Student: Which surface of the target, a DUF4325 domain-containing protein from Companilactobacillus, does this nanobody cover?

The target is: MKKIVIQKVINNSLAVNTEQGKMVFTVINEALNHGEKITIDFTGLSTITTAFLNLSIGRLYQMNTQEELKERINVDLSTLSLYQQEKLQRVIDNVKVKIDDEKLNEG

The starting nanobody is: EVQLVESGGGLVQPGGSLRLSCAASGGTLINSTVGWFRQAPGKEREFVAAITMRYGWTAYADSVKGRFTISADNSKNTAYLQMNSLKPEDTAVYYCAKGNPRDPDDWGQGTLVTVSS

Predicted complex (target, then binder):
């Protein structure tokens, strides 16, 4: 199981923008494409924004089913505060709702 | 209000195993984090393990990592703590709780685990 420490990927304690989100997504997605199982570690981050999460973890759940990711991705909960855990869950839930809305609008 | 009931505690020899259950009634756990905590006599309650019931994300205290495994069975509205390689220092009352591990909303009544020769 490969551990991905976000702070090391972005070299910053502030995970606040979309470019940082894209960096993290790329690292995670490449590991998944090589068949690896991964743990995402939030140690060392003082700030985590929705903009960052949308383009990092949210994008993974947009592109893959929860069933597929459940067996391959773990988030180390001990590295997140209550508020950060709830924020992450809301980001993932909103990705599913946003996809449904876009499909309806296209119809 | 969700009610949590722990079971599976008992007396076991060092090196033995036990499986604790945390069953919920009056509400579903699927959208919750369930944690296990323990309190030995004269000590503060300490975190043991937690799981997000829907996503399966876990955390473990360093003292139990590699020996304990938390799991979820959403069809039974139940979380489990498999405890292997038990040591005398694991002796405690074990509680399950629902909500954020740092500030849980609901607690069970506890189940006693005694590890002794």
């Amino acid at each position: 199981m490969k551990k991905i420490v976000i702070q090391k990927v972005i070299n910053n304690s502030l995970a606040v923008n979309t470019e940082q989100g894209k960096m993290v997504f790329t690292v995670i997605n490449e590991a998944l494409n090589h068949g690896e199982k991964i743990t995402i570690d939030f140690t060392g981050l003082s700030t985590i924004t929705t903009a960052f999460l949308n383009l990092s973890i949210g994008r993974l759940y947009q592109m893959n089913t929860q069933e597929e990711l459940k067996e391959r991705i773990n988030v180390d909960l001990s590295t997140l505060s209550l508020y950060q855990q709830e924020k992450l869950q809301r980001v993932i839930d909103n990705v599913k709702v946003k996809i449904d809305d876009e499909k309806l609008n296209e119809g | 209000e969700v009610q949590l009931v722990e079971s599976g505690g008992g007396l076991v020899q060092p090196g033995g195993s036990l499986r604790l259950s945390c069953a919920a009634s009056g509400g579903t756990l699927i959208n919750s984090t369930v944690g296990w905590f323990r309190q030995a006599p004269g000590k503060e309650r300490e975190f043991v393990a937690a799981i997000t019931m829907r996503y399966g994300w876990t955390a473990y205290a360093d003292s139990v990592k590699g020996r304990f495994t938390i799991s979820a069975d959403n069809s039974k509205n139940t979380a489990y703590l498999q405890m292997n390689s038990l040591k005398p220092e694991d002796t405690a009352v074990y509680y399950c709780a629902k909500g954020n591990p740092r500030d849980p909303d609901d607690w069970g009544q506890g189940t006693l685990v005694t590890v002794s020769s």

Tutor: A largely helical patch with an adjoining strand and loop. Numbering each chain sequentially, the binder's CDR2 lies across target L77, L88 and I92, while CDR3 reaches target L82. The structures and the changes in binding are all computed, and none has been checked by experiment.

Student: What does P101Y do in CDR3?

Tutor: The modelled interaction gets much stronger, making this variant the current lead. Proline has no steady target contact, whereas tyrosine rests against target L77 and hydrogen-bonds to its backbone. Binder R102 also gains a bond to the target's L80 backbone, so the benefit may extend along the loop.

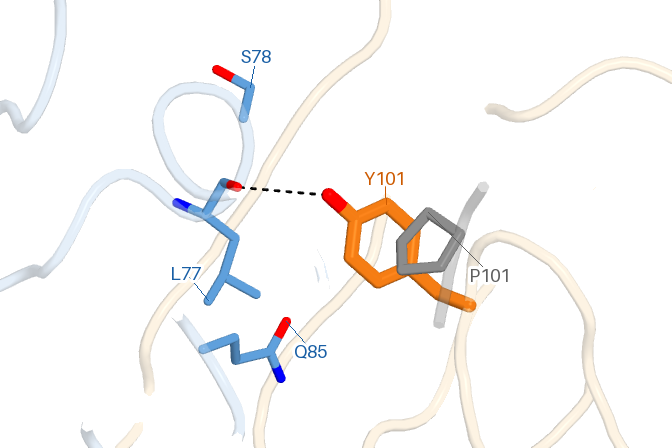
P101Y near target L77, S78 and Q85, with the old side chain gray, the new one orange and target residues blue. Only one of the repeated predictions is pictured each time, with dashes for its possible hydrogen bonds; the discussion ignores those that don't recur across predictions.

Student: And T52K, in CDR2?

Tutor: It weakens the modelled interaction. Both side chains touch target L77, but binder W57 loses contact with target Q89, even as binder R102 gains target L82. A long, charged lysine may fit poorly beside that leucine.

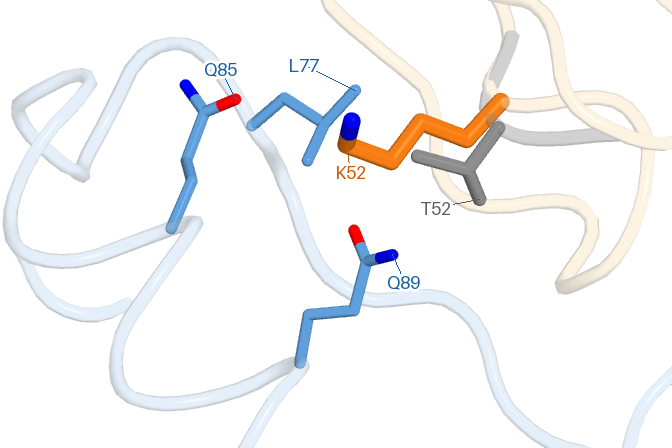
T52K with target L77, Q85 and Q89.

Student: What about R102M?

Tutor: The modelled interaction becomes far weaker. Methionine lies against target L82, but cannot supply arginine's hydrogen bond to the target's L80 backbone. Hydrophobic contact seems a poor substitute here.

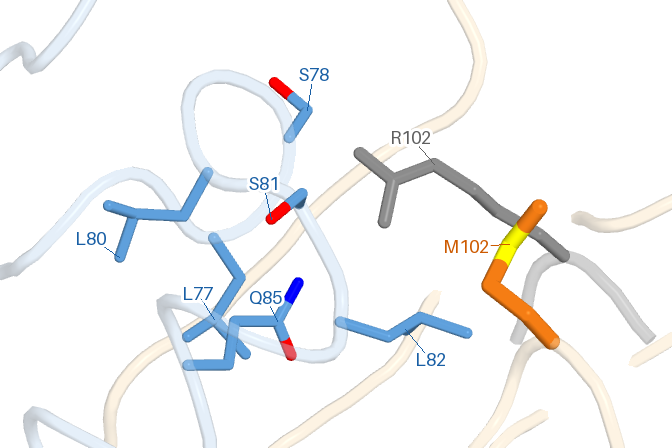
R102M beside target L80, S81 and L82.

Student: Suppose CDR3 takes N100D/Y101D/R102Y.

Tutor: That greatly weakens the modelled interaction, and no reliable pose emerges. The original residues touch target L82 and bond to the backbone at L77 and L80. With three edits together, I can't single one out.

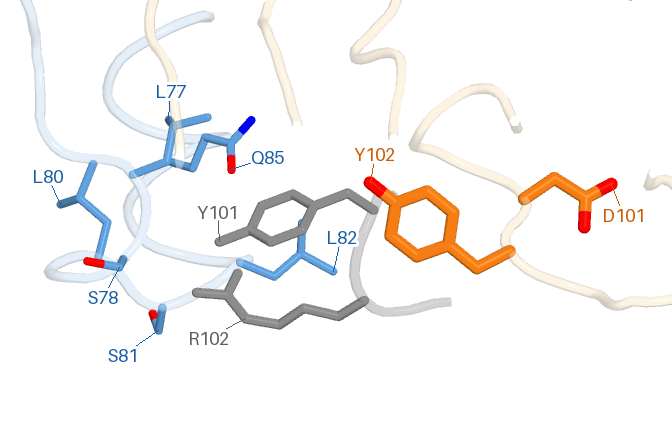
R102Y and Y101D laid onto the earlier design's pose, near target L77, L80 and L82.

Student: How does Y55N fare in CDR2?

Tutor: Its modelled interaction is much weaker. Tyrosine sits against target Y61, Q66, Q89 and I92, bonding to D93 by its side chain and to Q66 by its backbone. Asparagine only grazes this area, probably being too short, and binder W57 loses a hydrogen bond to target Y61.

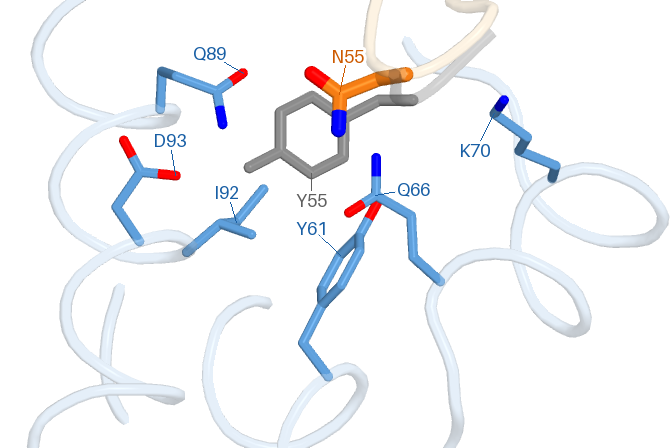
Y55N among target Y61, Q66, Q89, I92 and D93.

Student: What happens with T33P in CDR1?

Tutor: The modelled interaction weakens. Threonine hydrogen-bonds to target Q85, which proline, lacking a hydroxyl, merely brushes. Binder R102 also loses its bond to target L80, perhaps because the stiff proline shifts neighbouring loops.

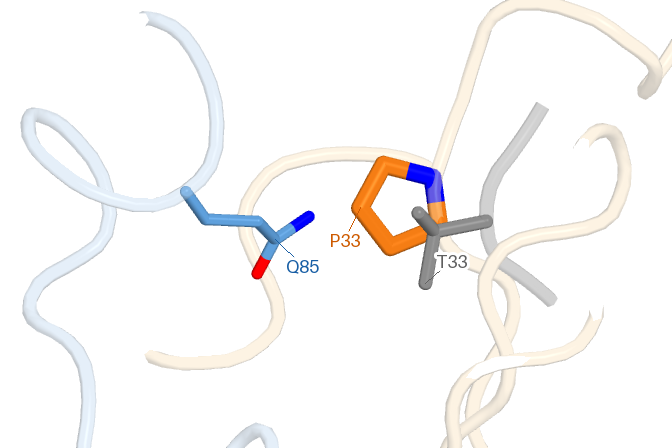
T33P beside target Q85.

Student: And R102Y by itself?

Tutor: This leaves the modelled interaction far weaker, with no dependable pose. Tyrosine can donate a hydrogen bond, but its rigid ring apparently cannot stand in for the flexible, charged arginine at the target's L80 backbone.

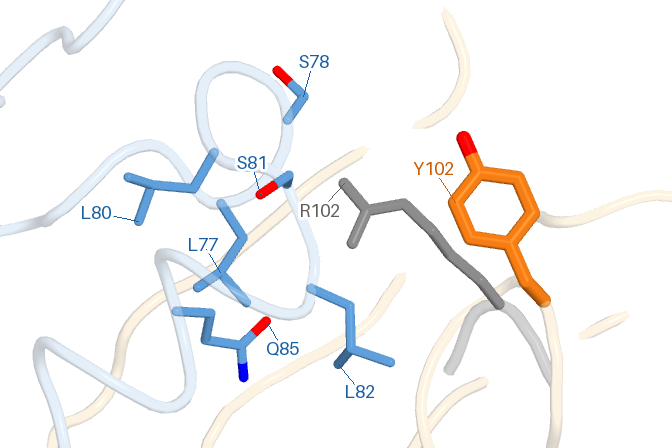
R102Y laid onto the earlier design's pose, near target L80, S81 and L82.

Student: What does S32D/G56L/Y101E do across the three CDRs?

Tutor: The modelled interaction gets stronger, and the current lead now carries all three edits. Binder position 32 has no steady contact either way. Leucine rests on target K70, where glycine only skims target N74. Glutamate trades tyrosine's hold on target L77 for a hydrogen bond to target Q85, while binder R102 adds a bond to the L77 backbone and contact with L82. This variant alone can't apportion the credit.

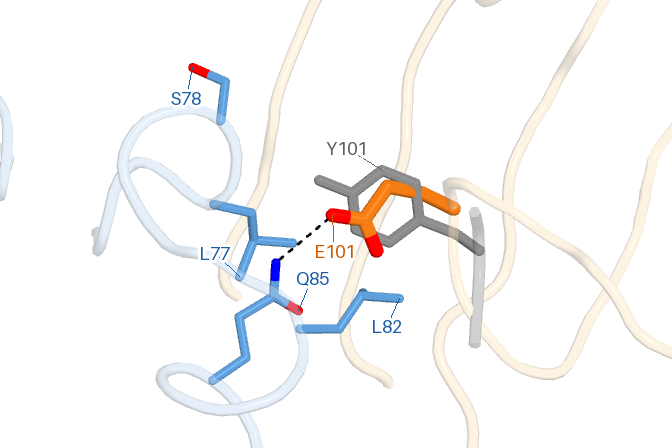
Y101E with target L77, L82 and Q85.

Student: What about T58K/A59Q/R102S?

Tutor: A much weaker modelled interaction results. Lysine keeps a backbone bond to target N74 but loses threonine's other bond there and its backbone pairing with target L77. Glutamine touches target S78 as well as L77, but serine retains none of arginine's contacts, and binder E101 lets go of target Q85. Several losses may contribute.

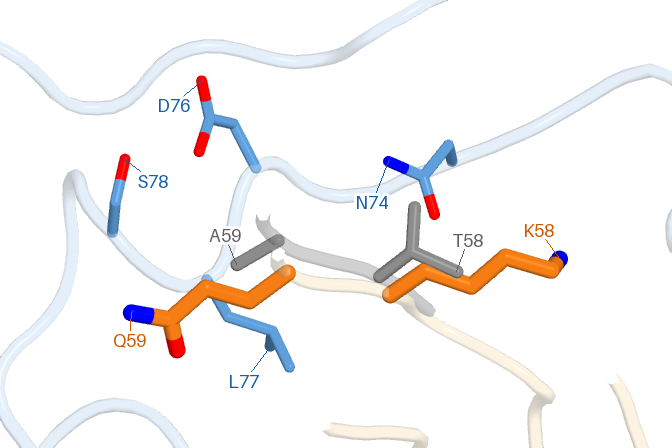
T58K and A59Q along target N74, D76, L77 and S78.

Student: How about W57S in CDR2?

Tutor: The modelled interaction weakens sharply, and the binder can't be placed with confidence. Tryptophan hydrogen-bonds to target Y61 and spreads over N74, V75, L77, L88, Q89 and I92. Tiny serine presumably leaves that largely hydrophobic surface unfilled.

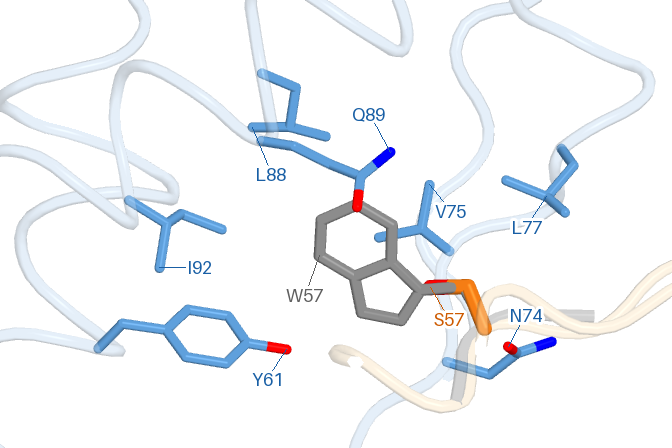
W57S laid onto the earlier design's pose, among target Y61, V75, L77, L88 and I92.

Student: And N100D on its own?

Tutor: It makes the modelled interaction much weaker. Both residues touch target L82, but binder R102 loses its bond to the target's L77 backbone. As their shapes are similar, charge is the likely cause, perhaps through repulsion from nearby target E86.

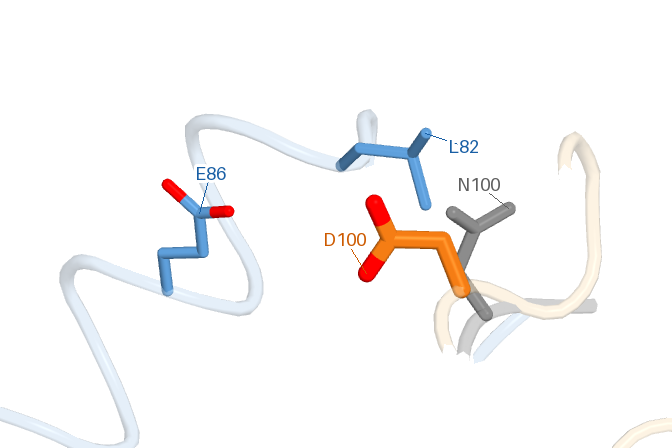
N100D with target L82 and E86.

Student: What follows from Y55M/T58Q/A59W?

Tutor: The modelled interaction ends up far weaker, without a trustworthy pose. The edits remove the tyrosine that bonds to target D93 and enlarge two residues lying along target N74 and L77. Lost bonds or crowding could each be responsible.

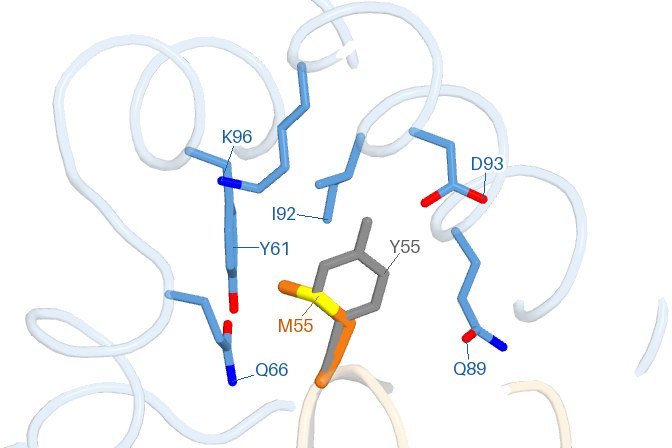
Y55M laid onto the earlier design's pose, near target Y61, I92 and D93.

Student: What if L56G restores the glycine?

Tutor: Then the modelled interaction is weaker. Contact with target K70 disappears, as do binder Y55's backbone bond to target Q66 and binder A59's contact with target L77. This isolates a benefit of leucine, which may both cover lysine's hydrocarbon stem and steady the loop.

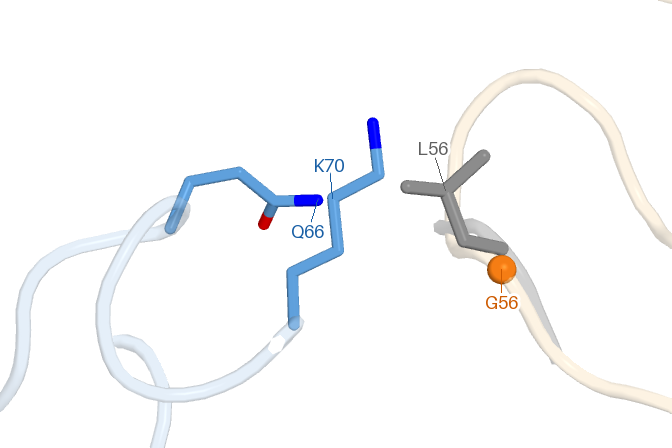
L56G beside target Q66 and K70.

Student: What does Y55F do?

Tutor: It weakens the modelled interaction. The ring still meets target Y61, Q89 and I92, but the hydroxyl's bond to D93 is gone, and the backbone bond to target Q66 passes to binder R54. The drop is smaller than with asparagine, suggesting that ring and hydroxyl both contribute.

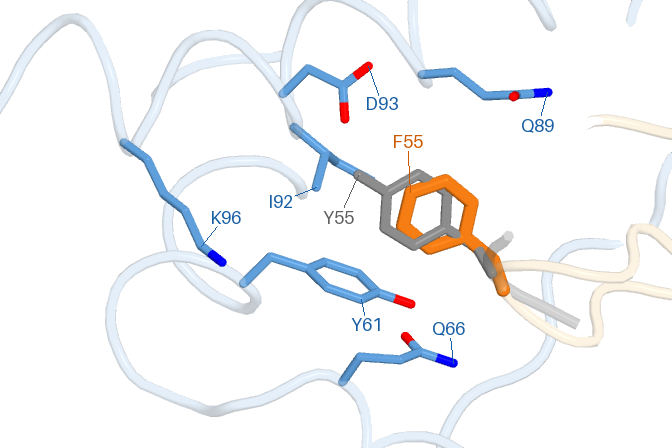
Y55F among target Y61, Q66, Q89, I92 and D93.

Student: And T58D?

Tutor: The modelled interaction gets weaker. Aspartate keeps both bonds to target N74 but loses the backbone pairing with target L77, even as binder R54 gains a bond to target Q66. Threonine's branched side chain may favor the extended shape that pairing needs.

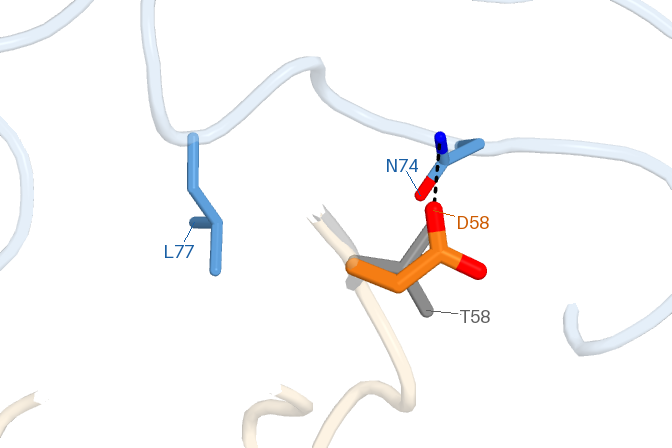
T58D next to target N74 and L77.

Student: How does T33K/L56G/E101G compare?

Tutor: Its modelled interaction is far weaker, and its placement is uncertain. The glycines remove side chains that contact target K70 and Q85, while binder T33 has no steady contact in the current lead. The drop exceeds that of L56G alone, so one or both other edits probably add to it.

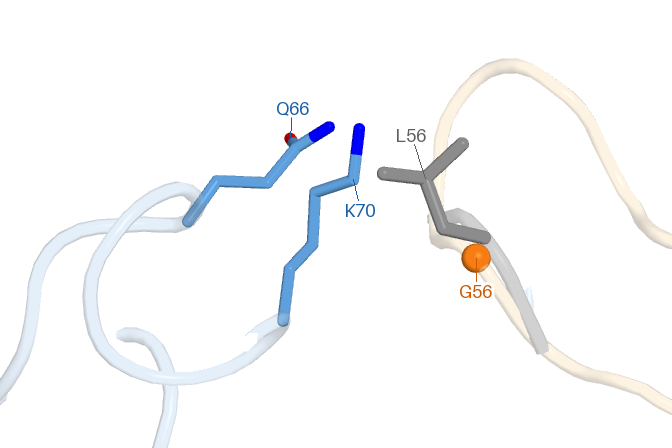
L56G with target Q66 and K70.

Student: What about Y55K?

Tutor: That weakens the modelled interaction greatly, leaving no credible pose. Lysine could in principle pair with target D93, but it lacks the flat ring that lies against target Y61, Q89 and I92, which probably matters more.

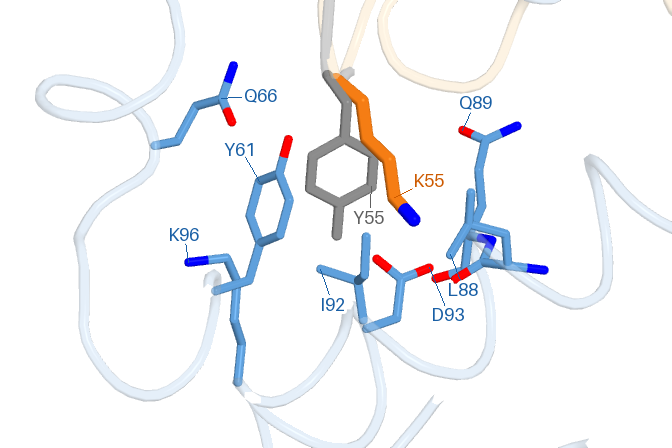
Y55K laid onto the earlier design's pose, near target Y61, Q89, I92 and D93.

Student: And Y55F/L56G/E101G together?

Tutor: The modelled interaction is much weaker, with no settled pose. The groups that reach target D93, K70 and Q85 all go at once. The first two edits each cost something separately, so their effects may accumulate, but the share due to E101G is unknown.

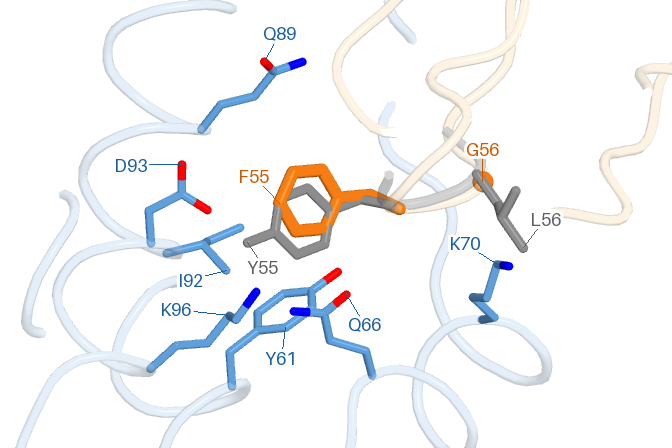
Y55F and L56G near target Y61, K70, I92 and D93.

Student: Which design comes out best overall?

Tutor: The one carrying S32D/G56L/P101E. Its modelled interaction is much stronger than the starting nanobody's, though the predicted interface is only moderately confident.

Its sequence is: EVQLVESGGGLVQPGGSLRLSCAASGGTLINDTVGWFRQAPGKEREFVAAITMRYLWTAYADSVKGRFTISADNSKNTAYLQMNSLKPEDTAVYYCAKGNERDPDDWGQGTLVTVSS

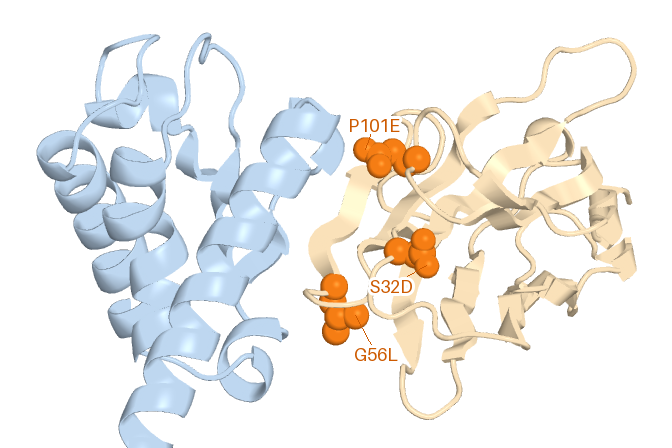
The final complex, with the target pale blue, the binder pale orange and side chains that differ from the start as orange spheres.

Student: So what does this target want from a binder?

Tutor: The predictions favor an aromatic core in CDR2: W57 over the hydrophobic patch around target L77, L88 and I92, and Y55 with its ring against target Y61 and its hydroxyl at D93. Around these, they favor leucine at binder 56 against target K70, threonine at 58 pairing with the target's backbone, and compact T52 and A59 beside target L77.

In CDR3, they favor neutral N100 against target L82 and R102 bonding to the backbone of target L77 and L80. Binder 101 appears more flexible in its needs, with tyrosine and glutamate each finding a hydrogen bond, while the value of binder D32 remains unresolved.

They argue against shrinking either CDR2 aromatic, replacing R102, or putting lysine at binder 52 or 55, aspartate at 58 or 100, proline at 33 or glycine at 56.